# Design review: a minibinder against a Paenibacillus DUF4357 protein

Target, a DUF4357 domain-containing protein from Paenibacillus: MYRLYDPKTNGFALAEFNPNASTKHMHITIKPGSQLAANEVKSGFIANQRSVLLKEGKIVLRNNFYVVLNDVSFSSSGSAAMIMGRHPGSGADRWEHIQTGKSLRMISDEQGMQFEDEEAEIEG

Starting binder, 66 residues: QVDREQAEKFVRKAIKIAKDADLDEFVKELKKLLKEMKKSDDEEFDKLADEVFEVVRELMKEIASQ

Co-folded model of the target and the binder:
């Protein structure tokens, strides 16, 4: 289980990391109860994904957050962007393993895991 | 505007998360809130949904602070 907290927006999430997912867009599963930033965005990716998830009933806007109602999956940078409401730099550096406090990058490197360039997902 | 079916499903998922984390006080509180939501009128339901979101945010913080 991984966590991400953004002190700028107070966005906060828990997620599972699925390194063997068939697509890079499924590596991170954000858990129900997570709260995504609801700030205005210029990113086409964030805006489009908010619209899709609202239409699917997977998030709801309450008290200045999008509350996650059901599992939603993204890449490590795509998920971080949704939580923070902006480009995260690298999602692998923002997701932290709960038990160790190590970043997703450190855990992946230690275990020899490979996952593709996640930053390309949010350039839209 | 939280749909009743969506909110009840969400609370049941939150109860499972709390159980898997061995957080009995959260399980008890969320079960109580679910019971109250099933009996509530629409005005009461909306207030209870906000309370659920607050309780679940605290649950998520507790899980994250192992």
């Amino acid at each position: 289980m991984y966590r991400l907290y953004d002190p700028k927006t107070n966005g906060f999430a828990l997620a599972e990391f699925n390194p063997n997912a068939s697509t890079k867009h499924m590596h991170i599963t954000i858990k129900p109860g997570s709260q995504l930033a609801a700030n205005e965005v210029k990113s086409g990716f964030i805006a489009n994904q908010r619209s899709v998830l609202l239409k699917e009933g997977k998030i709801v806007l309450r008290n200045n957050f999008y509350v996650v109602l059901n599992d939603v999956s993204f890449s490590s940078s795509g998920s971080a962007a949704m939580i923070m409401g902006r480009h995260p730099g690298s999602g692998a550096d923002r997701w932290e393993h709960i038990q160790t406090g190590k970043s997703l990058r450190m855990i992946s490197d230690e275990q020899g895991m490979q996952f593709e360039d996640e930053e390309a997902e949010i350039e839209g | 505007q939280v749909d009743r079916e969506q909110a009840e499903k969400f609370v049941r998922k939150a109860i499972k998360i709390a159980k898997d984390a061995d957080l009995d006080e959260f399980v008890k509180e969320l079960k109580k809130l679910l019971k109250e939501m099933k009996k509530s009128d629409d005005e009461e339901f909306d207030k209870l949904a906000d309370e659920v979101f607050e309780v679940v945010r605290e649950l998520m913080k507790e899980i994250a602070s192992q």

The site is largely made of strands, with loops alongside. Binder helix 3 runs from target Arg62 and a hydrophobic patch of Val60, Val67 and Leu69, past Gly33 and Gln35, to Phe12, Leu14 and Arg3. Helix 1 meets the target loops at Pro32, Leu69 and Asn70.

All structures and binding outcomes here are computed, not measured. Each candidate is built on and compared with the template, the best design so far.

## Helix 1 and the end of helix 3

The binder bearing asparagine in place of Ala14 is predicted to underperform the template. Alanine, in helix 1, has no steady target contact, and asparagine only grazes target Pro32 and Gly33. The contacts do not explain the loss, though asparagine's lower helix propensity may contribute.

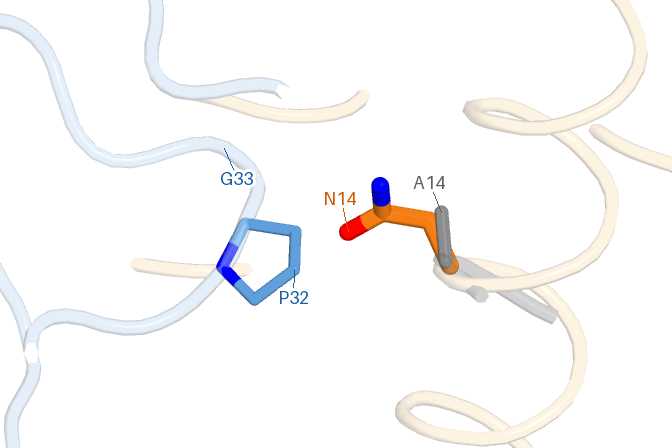
Asparagine in place of binder Ala14 near target Pro32 and Gly33, with the old side chain gray, the new one orange and target residues blue. These views use one predicted model apiece and draw its polar contacts as dashes; only those that persist from model to model count as bonds in the text.

With methionine in place of Ala64, the candidate is expected to bind about as strongly as the template. Methionine keeps the backbone hydrogen bond to target Arg3 and the packing on Arg3 and Phe12, and also reaches Leu14. Binder Lys61 loses its packing on target Phe12 and Val56 leaves target Gly33, perhaps offsetting the gain. The template stays.

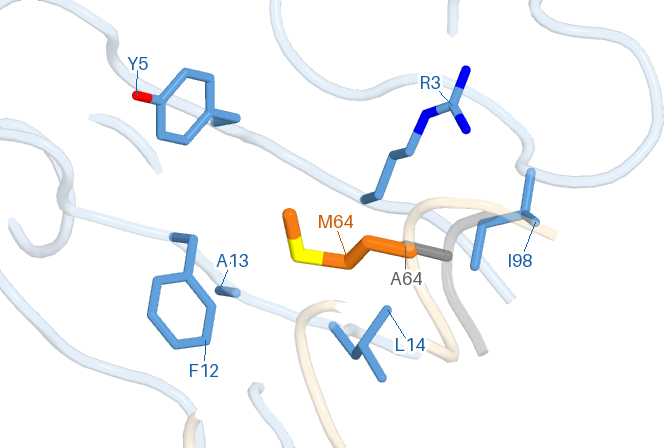
Methionine in place of binder Ala64, with target Arg3, Phe12 and Leu14.

Glutamate in place of Lys13, together with proline in place of Ile63, gives a far worse prediction. The pose shifts, and the binder loses both the Lys13 hydrogen bond to target Asn70 and the Ile63 packing on target Leu14. Proline may distort helix 3, but the charge reversal could matter too.

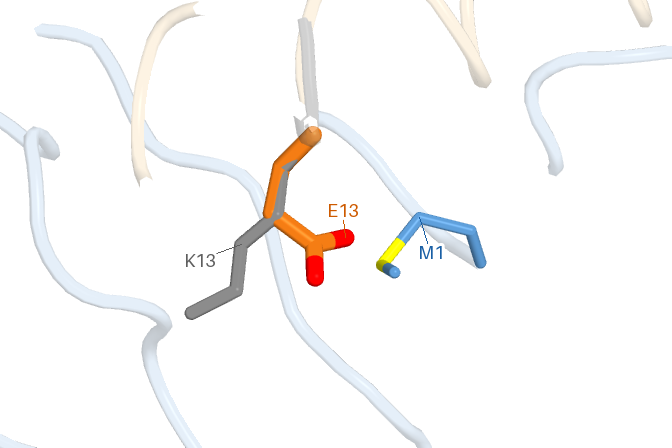
Glutamate in place of binder Lys13 near target Met1, with the old binder laid onto the new pose.

## Helix 3's midsection and the aromatic contacts

The variant with aspartate in place of Glu54 looks like neither a better nor a worse binder in the model. Neither acid holds a steady contact with the target, and the mutation is not kept.

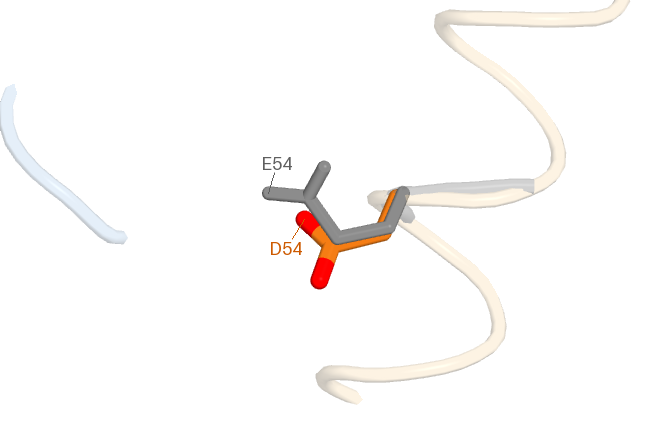
Aspartate in place of binder Glu54, with no target residue close enough to draw.

With asparagine in place of Gln6 and glutamine in place of Phe53, predicted binding is diminished. In the template, Gln6 hydrogen-bonds to the backbone of target Gly57, while Phe53 lies on target Val60, Arg62, Val67 and Leu69. The candidate docks differently, with Asn6 bonding to target Arg3 and the backbone of Ile98 and Gln99, and Gln53 hardly engaged. Losing a ring from a hydrophobic patch is a plausible cause, though neither mutation is tested alone.

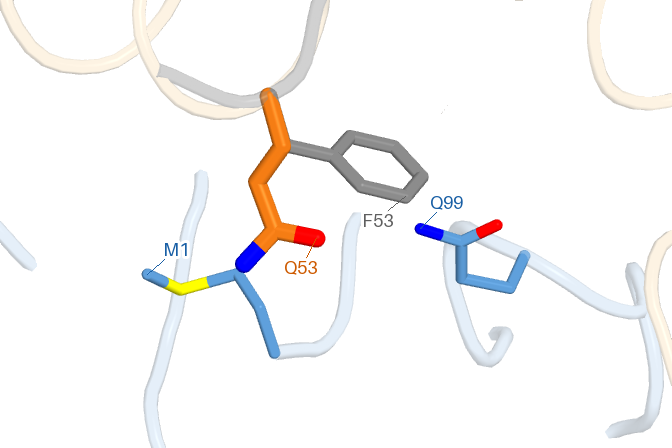
Glutamine in place of binder Phe53 near target Met1 and Gln99, with the old binder laid onto the new pose.

Glutamate in place of Phe10 is computed to be roughly neutral for binding. The ring's packing on target Pro32, Gly33 and Leu69 disappears, and the pose shifts. Binder Glu54 takes over the salt bridge to target Arg62 from Asp46 and Asp50, while Phe53 and Arg57 settle on target Gly33. This rearrangement may compensate. The template keeps Phe10.

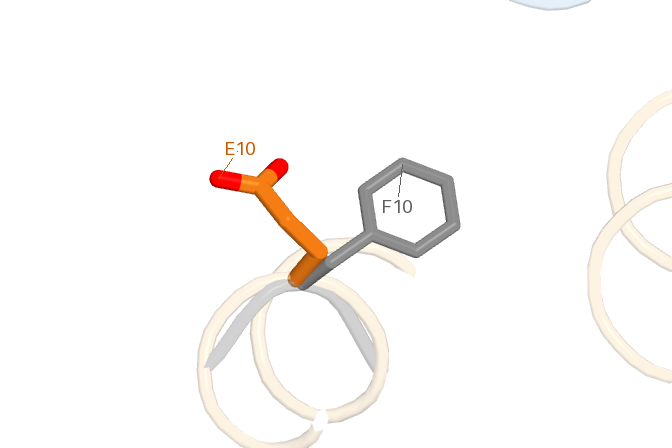
Glutamate in place of binder Phe10, with the old binder laid onto the new pose and no target residue close enough to draw.

## Helix 3 along target Gln35 and Phe12

The binder bearing threonine in place of Arg57 is predicted to outperform the template. Arginine hydrogen-bonds to target Gln35 and the backbone of Asn10, and packs on Gln35. Threonine keeps just the Gln35 hydrogen bond. Elsewhere, binder Ile17 gains packing on target Pro32, while Asp46, Val56 and Met60 lose contacts. The contacts alone do not account for the gain, but a compact side chain may fit here with less loss of flexibility. This candidate becomes the template.

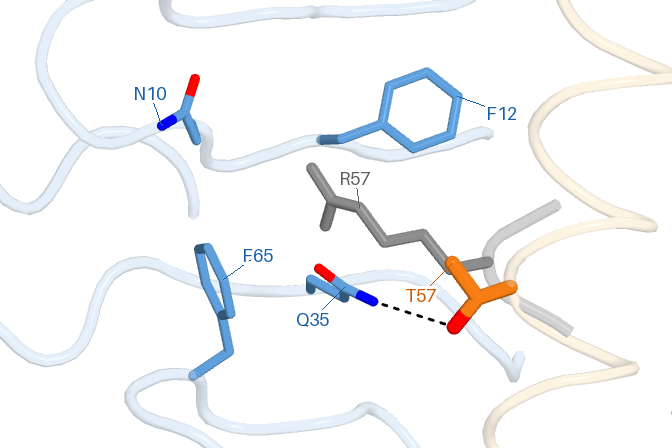
Threonine in place of binder Arg57, with target Asn10, Phe12 and Gln35.

With leucine in place of Lys61 and methionine in place of Ala64, the candidate is expected to bind more strongly than the template. Leucine packs on target Phe12, which lysine only brushes in this template. Met64 again extends to target Leu14, and binder Met60 regains Phe12, so a hydrophobic cluster plausibly forms around that ring. Met64 alone is neutral on the starting binder and Leu61 is never tested alone, so the gain belongs to the pair. Both are carried forward.

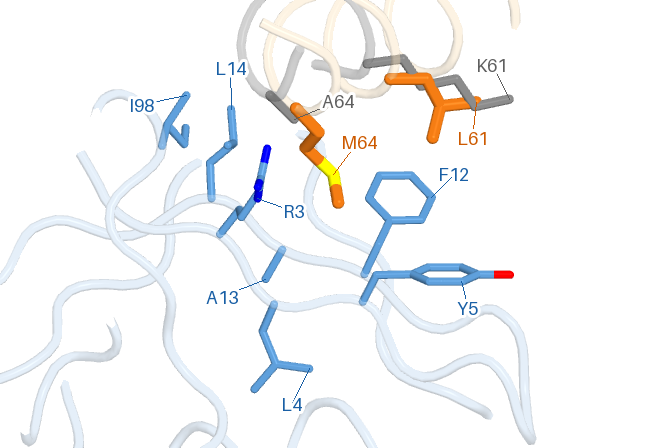
Leucine in place of binder Lys61 and methionine in place of Ala64, with target Arg3, Phe12 and Leu14.

## Around target Arg62

Aspartate in place of Glu54, now on the updated template, gives an equivalent prediction. This time it forms a salt bridge with target Arg62, where glutamate has no steady contact. That may add little because binder Asp50 already pairs with the same arginine. Glu54 stays.

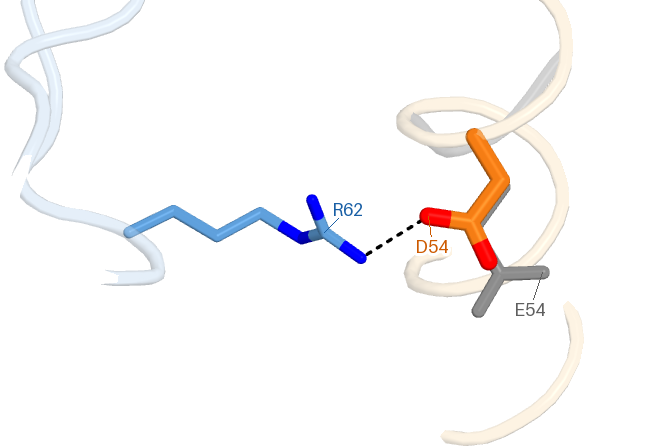
Aspartate in place of binder Glu54 beside target Arg62.

The variant with phenylalanine in place of Asp50 looks like a far worse binder in the model. The salt bridge to target Arg62 is gone, and the ring merely skims Arg62 and Asn63. The arginine seems to need an acidic partner, which the earlier Glu10 candidate still supplies through Glu54.

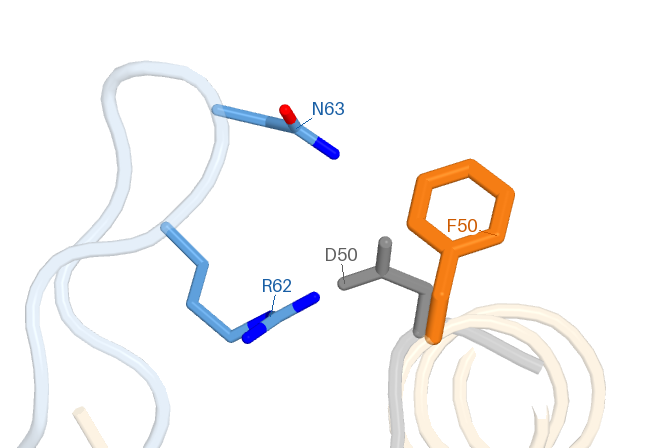
Phenylalanine in place of binder Asp50, with target Arg62 and Asn63.

## The target stretch from Pro32 to Gln35

With lysine in place of Thr57 and histidine in place of Met60, predicted binding is reduced. Lysine trades the hydrogen bond to target Gln35 for packing on Phe12. Methionine packs on target Phe12, Leu14, Pro32 and Gly33. Histidine covers much the same surface, adds Ser34 and exchanges the Pro32 packing for a hydrogen bond to its backbone. Binder Ile17 also leaves target Pro32, and Phe53 leaves target Val60. This candidate alone cannot separate the two mutations.

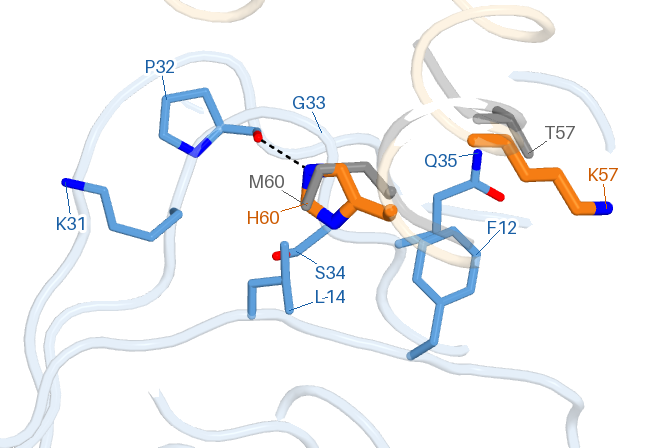
Lysine in place of binder Thr57 and histidine in place of Met60, with target Phe12, Leu14 and Pro32 through Gln35.

Tryptophan in place of Phe10 is computed to be strongly unfavorable for binding. The larger ring leaves target Pro32 and Gly33, packs on Val67 and Leu69, and hydrogen-bonds to the backbone of Val68. Binder Phe53 loses target Leu69, and Gln6 loses its bond to target Gly57. Extra bulk probably crowds these neighbors, a problem the smaller glutamate would not pose.

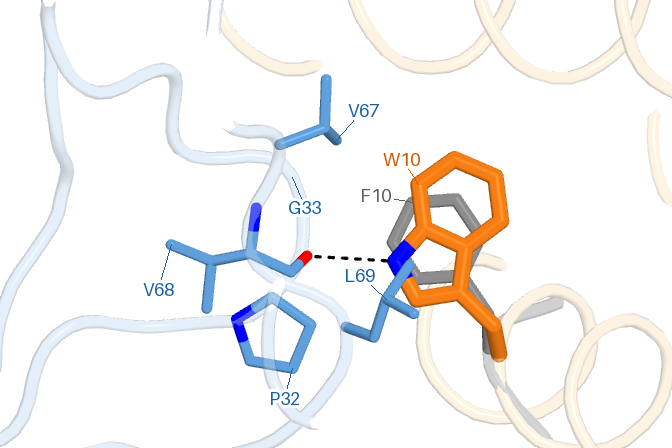
Tryptophan in place of binder Phe10, with target Pro32, Gly33 and Val67 through Leu69.

The binder bearing glutamate in place of Met60 is predicted to fall far short of the template. The model cannot place it on the target with confidence, so its contacts are unknown. A likely reason is the cost of burying a charge against target Phe12 and Leu14, where methionine sits.

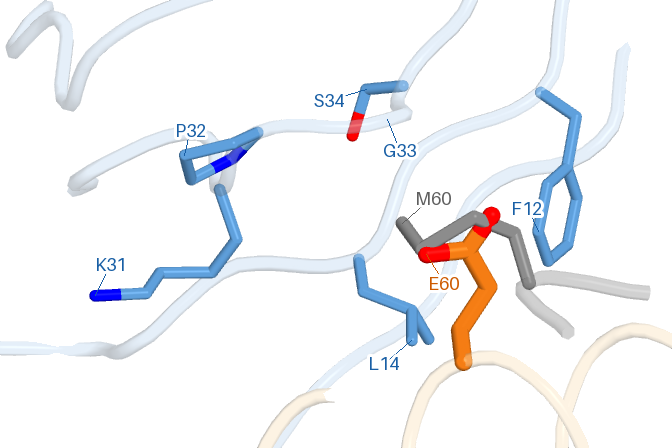
Glutamate in place of binder Met60, with target Phe12, Leu14 and Lys31 through Ser34.

With isoleucine in place of Thr57, the candidate is expected to bind about as well as the template. Isoleucine packs on target Gln35 instead of hydrogen-bonding to it, and binder Glu54 gains a salt bridge with target Arg62. Both side chains are compact and beta-branched, suggesting that shape matters more than the hydroxyl. Thr57 stays.

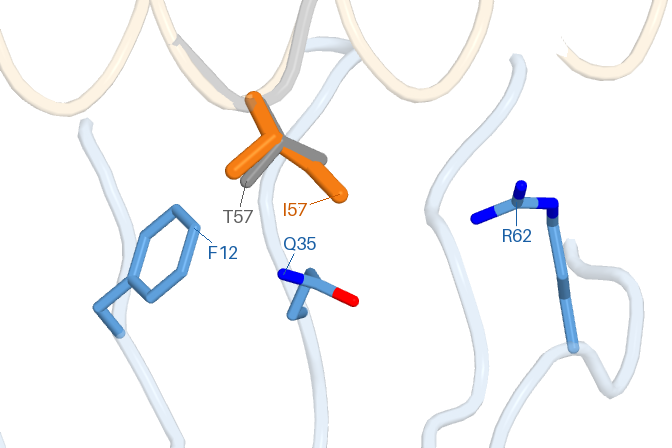
Isoleucine in place of binder Thr57, with target Phe12, Gln35 and Arg62.

Leucine in place of Phe10, together with methionine in place of Phe53, gives a far worse prediction. Leu10 holds only target Pro32, and Met53 keeps target Arg62 and Val67 but loses Val60 and Leu69. Although binder Gln6 picks up target Leu69, the two aliphatic side chains seem to cover the patch less well than the rings.

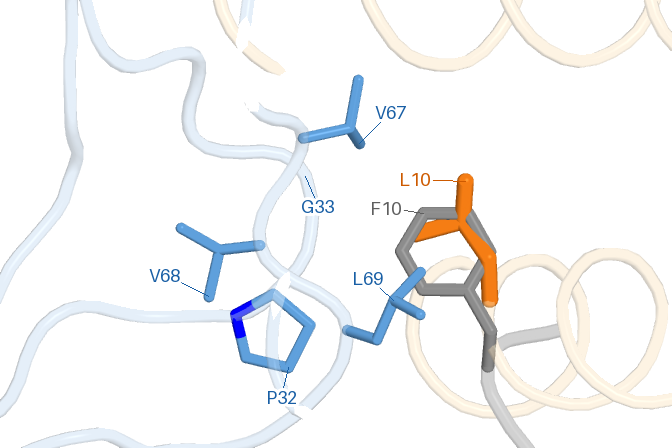
Leucine in place of binder Phe10, with target Pro32, Gly33 and Val67 through Leu69.

The variant with threonine in place of Val11 and histidine in place of Met60 looks on a par with the template in the model. Position 11 has no steady target contact either way. His60 repeats its earlier packing and its bond to the backbone of target Pro32, while binder Ile17 and Leu61 lose their packing. Histidine thus seems tolerated, which points to Lys57 as the likelier liability in the earlier pair. Neither mutation is kept.

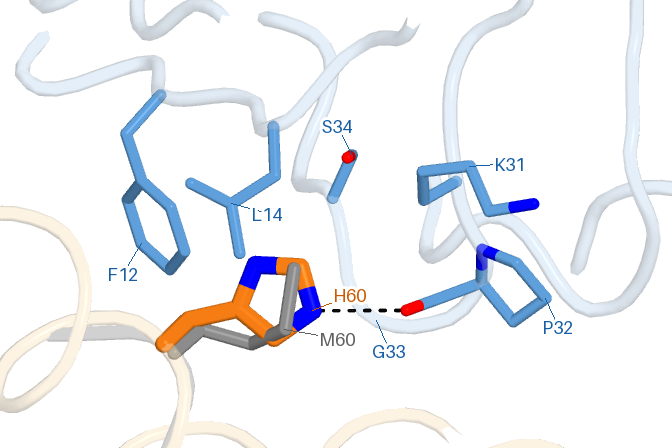
Histidine in place of binder Met60, with target Phe12, Leu14 and Lys31 through Ser34.

With leucine in place of Phe10 and glutamate in place of Gln66, predicted binding is weakened. Leu10 packs on target Pro32 and Leu69 but misses Gly33, and binder Phe53 loses target Leu69. At the binder's C-terminus, Glu66 packs on target Ile98, which glutamine only grazes. Both Leu10 candidates lose ground, casting suspicion on leucine without isolating it.

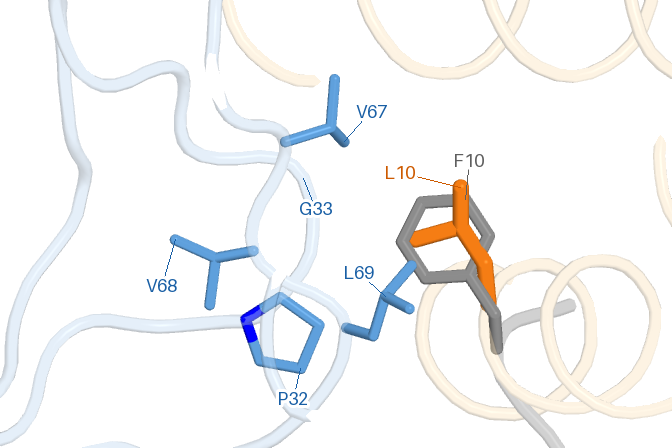
Leucine in place of binder Phe10 in the Glu66 candidate, with target Pro32, Gly33 and Val67 through Leu69.

## The resulting interface

The best design carries Thr57, Leu61 and Met64. It is predicted to bind far better than the starting binder, with a confidently modelled interface.

Final binder: QVDREQAEKFVRKAIKIAKDADLDEFVKELKKLLKEMKKSDDEEFDKLADEVFEVVTELMLEIMSQ

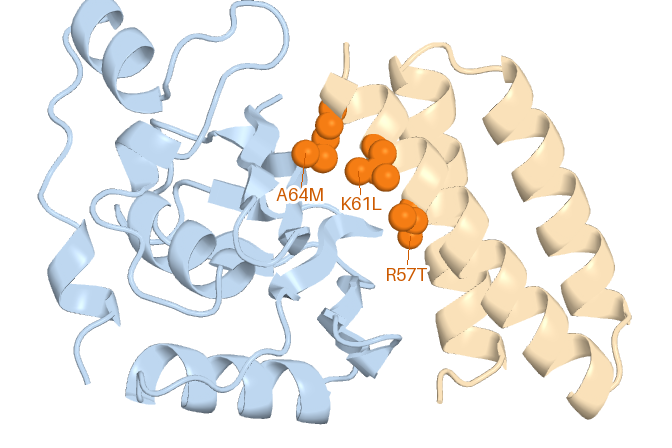
The final complex, with the target pale blue, the binder pale orange and the side chains that differ from the start as orange spheres.

The predictions favor hydrophobic cover for target Phe12 and Leu14, supplied by binder Met60, Leu61, Ile63 and Met64. Histidine appears acceptable at position 60, but glutamate does not. Facing target Gln35, position 57 does best with compact threonine or isoleucine rather than a long, basic side chain.

They also favor an acid at binder position 50 for target Arg62, and phenylalanine at 53 over target Val60, Val67 and Leu69. A further acid contact from position 54 adds no clear benefit. Phenylalanine is the safest choice at position 10, against target Pro32, Gly33 and Leu69: glutamate breaks even with a shifted pose, and tryptophan fares much worse. Avoid asparagine at binder position 14, and treat leucine at 10 and proline in helix 3 as risks seen only alongside other mutations.